Changing a nanobody against a lamiid C-CAP/cofactor C-like protein

The target was a C-CAP/cofactor C-like domain-containing protein from lamiids, possibly a single domain of it: MAQNPGSLFQGLDLPGFQDRENEVMSMDFSKAGQDKTGGEFMLSDLRGCEVRLLGGVRALFVHKLKNCKVYVGPVTGSVLIEEAKGCVFLLASHQIRIHHATECDFYLRVRSRPIIEDSTGVRFAPYRLGYAGIERDLERANLCEESGYWANVDDFRWLRAV

The starting design was this nanobody (VHH): QVQLVESGGGSVQAGGSLRLSCAASGSISRIYRVGWYRQAPGKQRELVAAIISNGSTNYADFVKGRFTISRDNAKNTVYLQMNSLKPEDTAVYYCKAKSISSLDSGDPYDYWGQGTQVTVSS

Backbone model:
Amino acid sequence: MAQNPGSLFQGLDLPGFQDRENEVMSMDFSKAGQDKTGGEFMLSDLRGCEVRLLGGVRALFVHKLKNCKVYVGPVTGSVLIEEAKGCVFLLASHQIRIHHATECDFYLRVRSRPIIEDSTGVRFAPYRLGYAGIERDLERANLCEESGYWANVDDFRWLRAV
Amino acid sequence: QVQLVESGGGSVQAGGSLRLSCAASGSISRIYRVGWYRQAPGKQRELVAAIISNGSTNYADFVKGRFTISRDNAKNTVYLQMNSLKPEDTAVYYCKAKSISSLDSGDPYDYWGQGTQVTVSS
């Protein structure tokens, strides 16, 4: 396996939560004594779930979520969302890309403008999440500063699906 | 730096089958999603099926169990098996790959193939 360069998907054996319904799931990536930014994490095929990812991750990949609530500590890289319906996301990340979101609420802290494609019924608000250690995690991710677009969502331009 | 080559298109009578192939090459280690899209003349491009790195699949409603997406990782190839074809399936079929390396400056997030024609006659 390691000696088969160029194999599709081989380098992306990601931990994650897959194919779950009506569950509350939590993962805490902070651990004593180490840099505990989690690696890359995947959420796929979740319905009616609440997901809590504490301590932060390097990247979050979301595929096919319906009626979920997703609370994430700071992401040091990017969040990629492919297909979400009726979801609530609390995300702090440098880059956020959203494709095919329908009727979703996003509570964001970002270093760049979110990229939104093929989405309808999406709303944006400032990120607010509390857990022990979040301020340290935000600092380590260089996300302590709020972008200044958290006031009434109408003071920020809405990036709509094309 | 990712290249996608579709093959397997052609003409077939209604009720027939075709298998499309999407061969990936280049810097493919960070590809997490491959999908098939189709575009008929005068219509918008639409998702047909997709597969992600953990094996999860997604199908458009119009597929209704007639198509199956699959992969052969050793050949860096994703397939779309198309059964019970109907004239309304006539379109150019495109392969698209998504990479998690999109944060690098200037690198494309999405990579598209050039497409392969599928024509279903009654």

It had no reliably modelled position on the target. All structures and outcomes here were computed rather than measured, with each effect judged by comparing predicted interfaces. Residues are numbered sequentially along each chain, and every change was made in the binder, on the best design so far.

1. Tyr32Arg+Ser56Ala, in CDR1 and CDR2, underperformed the starting design in silico. Neither design settled convincingly on the target, so contacts could not explain the difference.

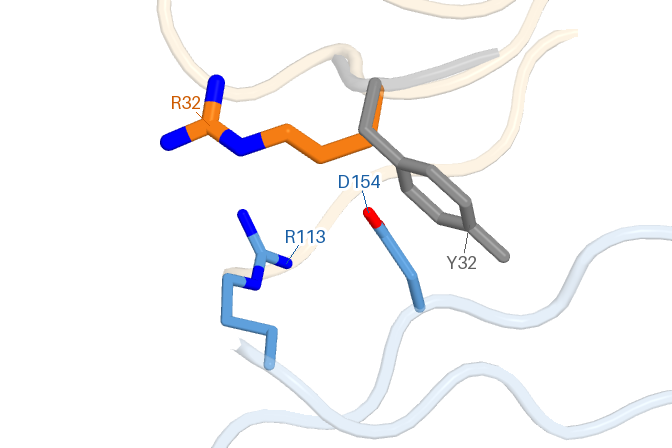
Tyr32Arg near target Arg113 and Asp154, with the old binder overlaid on the new pose (old side chain gray, new one orange, target residues blue). In every panel, a dashed line is a polar contact in that particular model; the discussion ignores those that don't recur across predictions.

2. Arg33Pro gave a poorer predicted binder. Proline removed a positive charge from CDR1, but with the placement still uncertain, the cause was unclear.

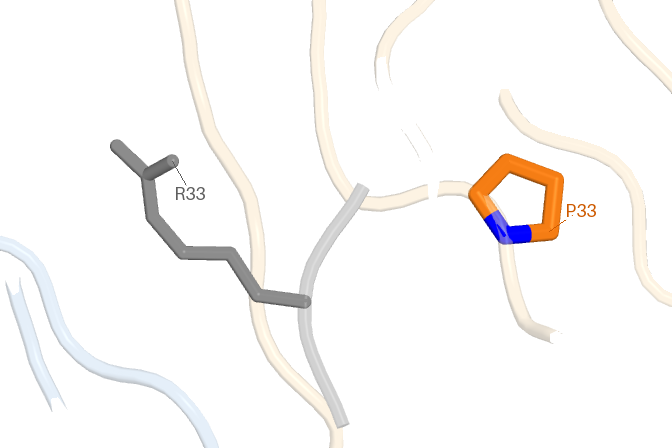
Arg33Pro, with the old binder overlaid on the new pose and no target residue near enough to draw.

3. With Lys98Glu+Ser102Phe in CDR3, predicted affinity increased. A defined pose emerged, in which Glu98 formed a salt bridge with target Arg97 and a hydrogen bond to target His99, while Phe102 lay against target Glu40 and Arg58. Glutamate plausibly suited the nearby arginine better than lysine had, although neither change was tested alone. Both were carried forward.

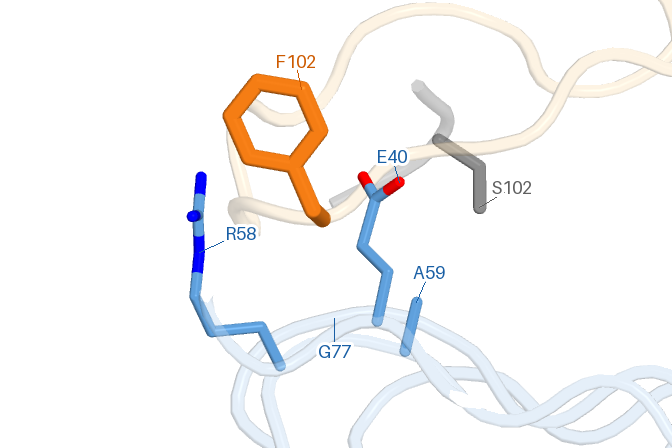
Ser102Phe near target Glu40, Arg58, Ala59 and Gly77, with the old binder overlaid on the new pose.

4. Ser53Ile+Asn54Leu in CDR2 outperformed the best design so far in silico. Ser53 had touched target Phe9, and Ile53 also reached target Leu12 and Phe61. Asn54 had grazed target His63, whereas Leu54 rested on target Leu12 and Met42. Nonpolar side chains seemed to match this hydrophobic patch, and both were kept.

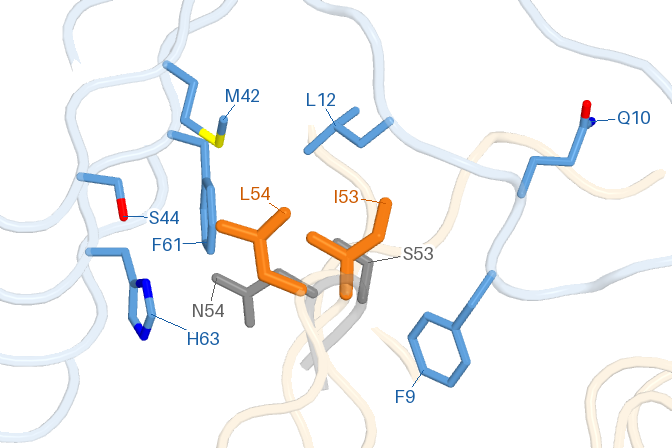
Ser53Ile+Asn54Leu beside target Phe9, Leu12, Met42, Phe61 and His63.

5. After Ser99Gly in CDR3, computed binding went down. Ser99 had made a backbone hydrogen bond to target Arg97, which Gly99 only brushed. The pose shifted, and binder Ile52 left target Phe61. Glycine's flexibility may have loosened the loop that held the bond in place.

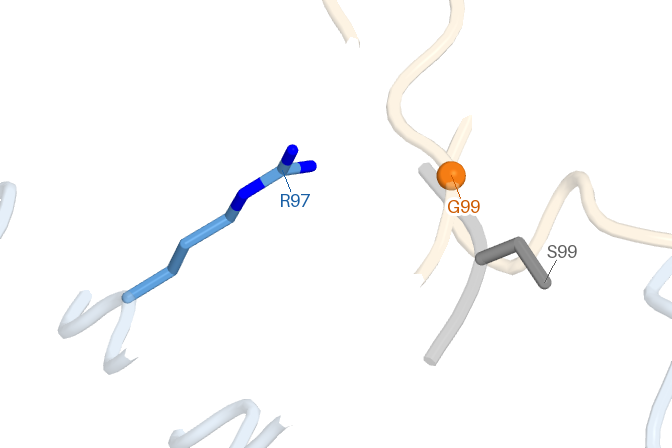
Ser99Gly beside target Arg97.

6. Arg33Ala+Ile53Leu, in CDR1 and CDR2, made a far poorer predicted binder, with no dependable pose. Arg33 had formed salt bridges with target Glu82 and Glu117, which alanine could not replace. Leucine may also have fitted the hydrophobic patch less well than isoleucine.

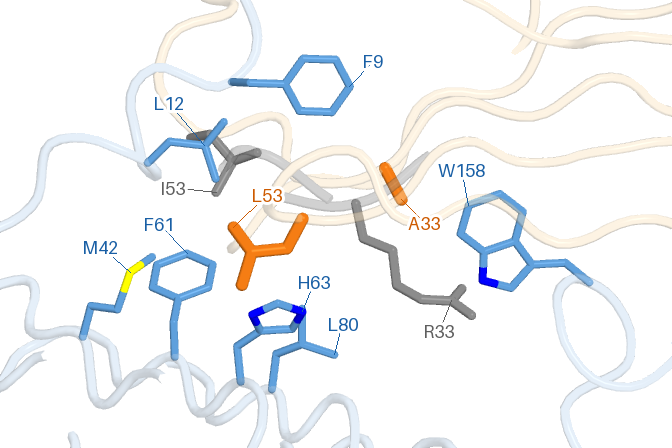
Arg33Ala+Ile53Leu with target Phe9, Leu12, Phe61, Leu80 and Trp158.

7. Computed binding went up with Arg30Lys+Phe102Pro. In CDR1, Lys30 kept the salt bridge to target Glu40 and leaned on that residue instead of target Leu12. In CDR3, Phe102 had by then lost steady contact, and Pro102 only skimmed target Arg58. Binder Ile28 and Leu47 gained contacts with target Ser7 and Glu117, respectively, so the benefit may have been indirect. Both changes were retained.

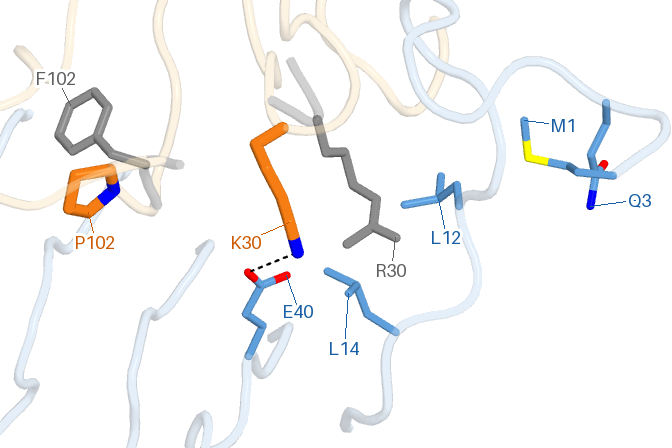
Arg30Lys+Phe102Pro with target Leu12, Leu14 and Glu40.

8. Ile53Ser+Leu54Ser decreased predicted affinity. Ser53 held on to target Phe9 but lost Leu12 and Phe61, while Ser54 gave up target Leu12 and Met42 and scarcely reached His63. Small polar side chains apparently left too much of the hydrophobic patch uncovered.

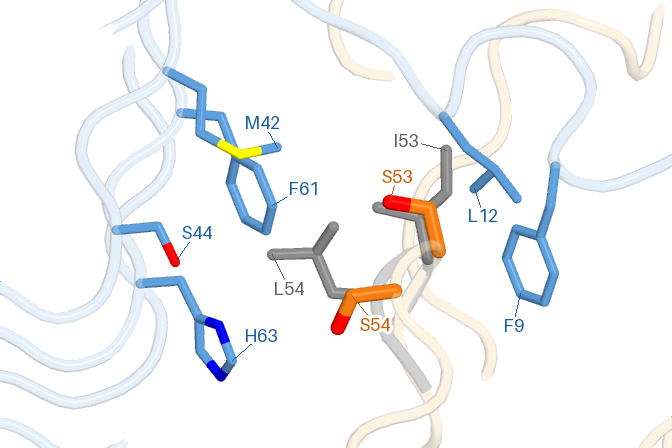
Ile53Ser+Leu54Ser facing target Phe9, Leu12, Met42, Phe61 and His63.

9. Ile100Val+Tyr109Ala, both in CDR3, underperformed by a wide margin in silico. Ile100 had nestled against target Ala59, Phe61 and Leu80, and Tyr109 against target Ser78 and Gln95. Val100 made only glancing contacts, Ala109 made no lasting ones, and the pose moved. The shorter side chains probably failed to fill this part of the interface.

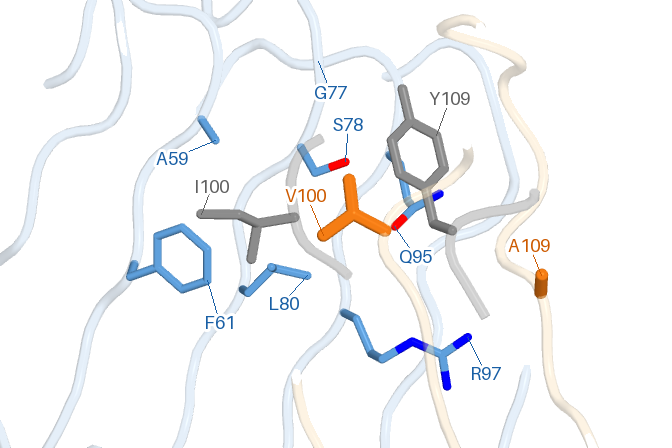
Ile100Val+Tyr109Ala with target Ala59, Phe61, Ser78, Leu80 and Gln95.

10. With Ile31Met+Ile100Asn, computed binding went down sharply. In CDR1, Met31 stayed against target Leu8 and added a backbone hydrogen bond to it. Asn100 hydrogen-bonded to target Ser78 but abandoned target Ala59, Phe61 and Leu80. The new polar bonds seemingly did not make up for the lost nonpolar packing.

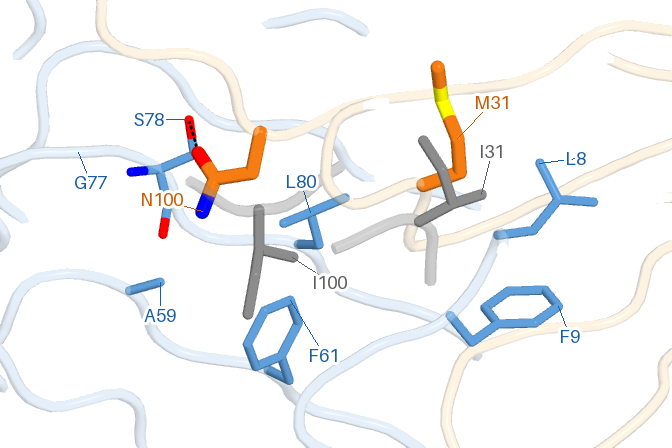
Ile31Met+Ile100Asn with target Leu8, Ala59, Phe61, Ser78 and Leu80.

11. The Ser56Arg+Tyr109Phe variant was a much poorer predicted binder. Ser56 had hydrogen-bonded to target His63. Arg56 lay against that residue instead, bonding to target Gln18 and Ser44 and forming a salt bridge with Asp45. Phe109 kept target Gln95 but lost Ser78. Elsewhere, binder Lys30 lost its salt bridge with target Glu40, suggesting that local gains came at a wider cost.

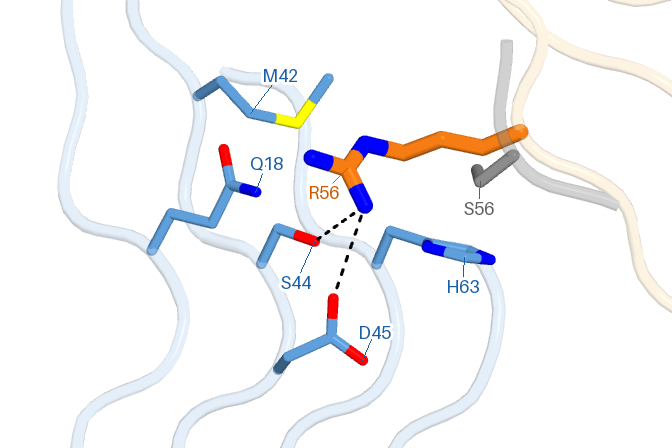
Ser56Arg near target Gln18, Ser44, Asp45 and His63, with the old binder overlaid on the new pose.

12. For Ser56Gln+Glu98Gln, predicted affinity decreased steeply, and the pose became uncertain. Glutamine resembles glutamate in shape but lacks the charge to form a salt bridge with target Arg97. That was a plausible cause, though replacing Ser56, the partner of target His63, could also have contributed.

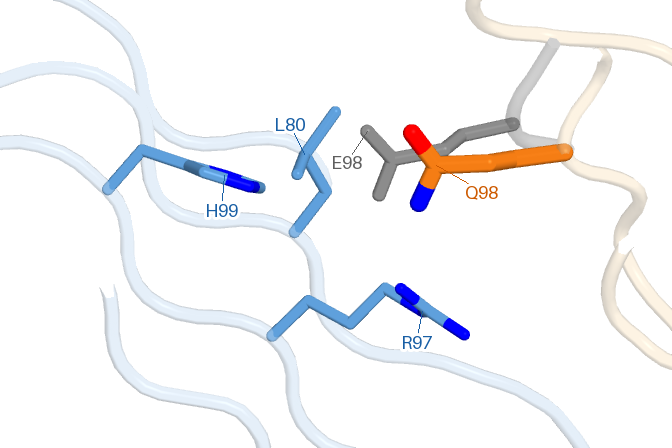
Glu98Gln with target Leu80, Arg97 and His99.

13. Tyr32Met+Arg33Ser in CDR1 greatly underperformed in silico and could not be placed reliably. Tyr32 had rested on target Leu14 and Phe61, while Arg33 had paired with target Glu82 and Glu117. The result again pointed to a need for that arginine, without isolating it.

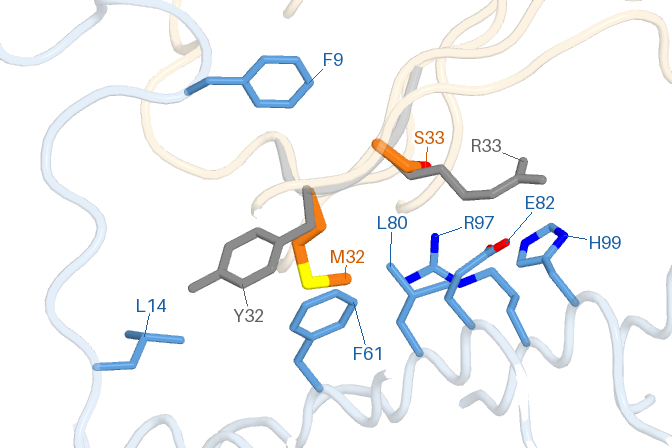
Tyr32Met+Arg33Ser near target Leu14, Phe61, Glu82 and His99, with the variant overlaid on the earlier design's pose.

14. Ile100Ala+Tyr109Asp sent computed binding far down. Of isoleucine's partners, Ala100 retained only target Phe61. Asp109 replaced aromatic packing with a hydrogen bond to target Gln95 and a salt bridge to target Arg97. Added charge pairing appeared to be a poor substitute for bulk in CDR3.

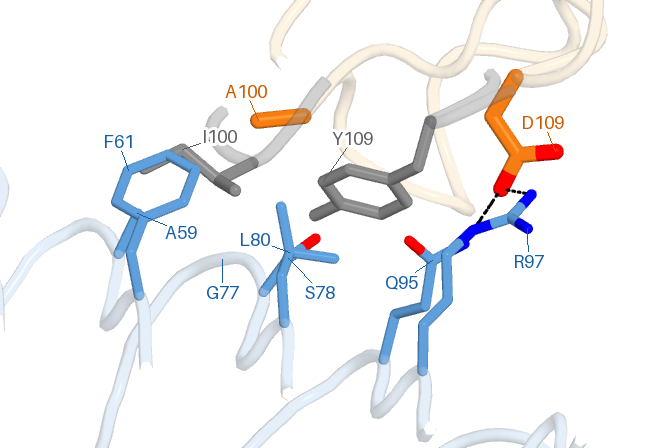
Ile100Ala+Tyr109Asp with target Ala59, Phe61, Leu80, Gln95 and Arg97.

15. Tyr32Val gave a better predicted binder and was kept. Val32 stayed on target Phe61 but no longer reached target Leu14. Binder Asn73 gained contact with target Gln10, and binder Tyr109 with target Arg97, while binder Leu54 and Ile100 lost some contacts. The smaller side chain may have eased the fit, but these exchanges did not clearly explain the gain.

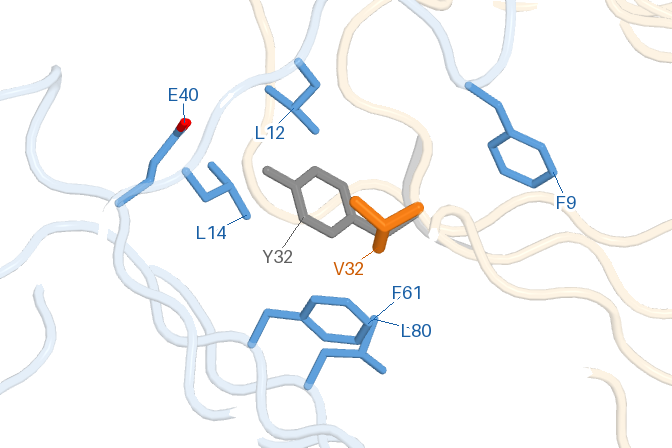
Tyr32Val among target Phe9, Leu12, Leu14, Glu40, Phe61 and Leu80.

16. With Ser29Trp+Glu98Thr, predicted affinity decreased greatly. In CDR1, Ser29 had hardly met the target, and Trp29 reached target Pro5. Thr98 lost the bonds to target Arg97 and His99 and only grazed target Leu80. Losing the carboxylate was the likelier cause, although the tryptophan's effect was not separated.

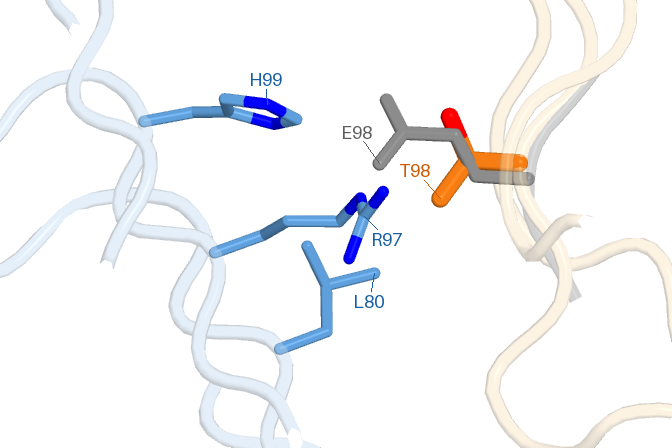
Glu98Thr with target Leu80, Arg97 and His99.

The best design overall was variant 15, a far better predicted binder than the start. It carried Arg30Lys+Tyr32Val+Ser53Ile+Asn54Leu+Lys98Glu+Ser102Pro and had a confidently modelled interface.

Its sequence was: QVQLVESGGGSVQAGGSLRLSCAASGSISKIVRVGWYRQAPGKQRELVAAIIILGSTNYADFVKGRFTISRDNAKNTVYLQMNSLKPEDTAVYYCKAESISPLDSGDPYDYWGQGTQVTVSS

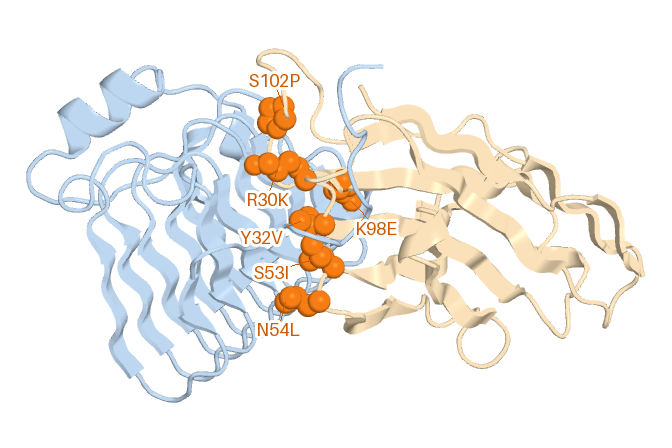
The whole final complex, with the target pale blue, the binder pale orange and side chains that differ from the start as orange spheres.

For this target, the predictions favored a binder that combined hydrophobic packing with matched charges. Binder Val32, Ile52, Ile53 and Ile100 gathered around target Phe61, with binder Leu54 against target His63. Nonpolar side chains at binder positions 28, 31, 34, 51 and 53 held the target loop containing Leu8 and Phe9.

The favored charges were binder Glu98 opposite target Arg97, binder Arg33 opposite target Glu82 and Glu117, and binder Lys30 opposite target Glu40. The predictions also favored keeping a small serine at binder position 56 for target His63, and tyrosine at 109 across target Ser78, Gln95 and Arg97.

They argued against glycine at binder position 99 and, on the evidence of paired changes, against removing the charge at 33 or 98, placing small or polar residues at 53, 54 or 100, enlarging Ser56 or replacing Tyr109. An extra hydrogen bond or salt bridge was no assurance of better computed binding when established packing was lost along the way.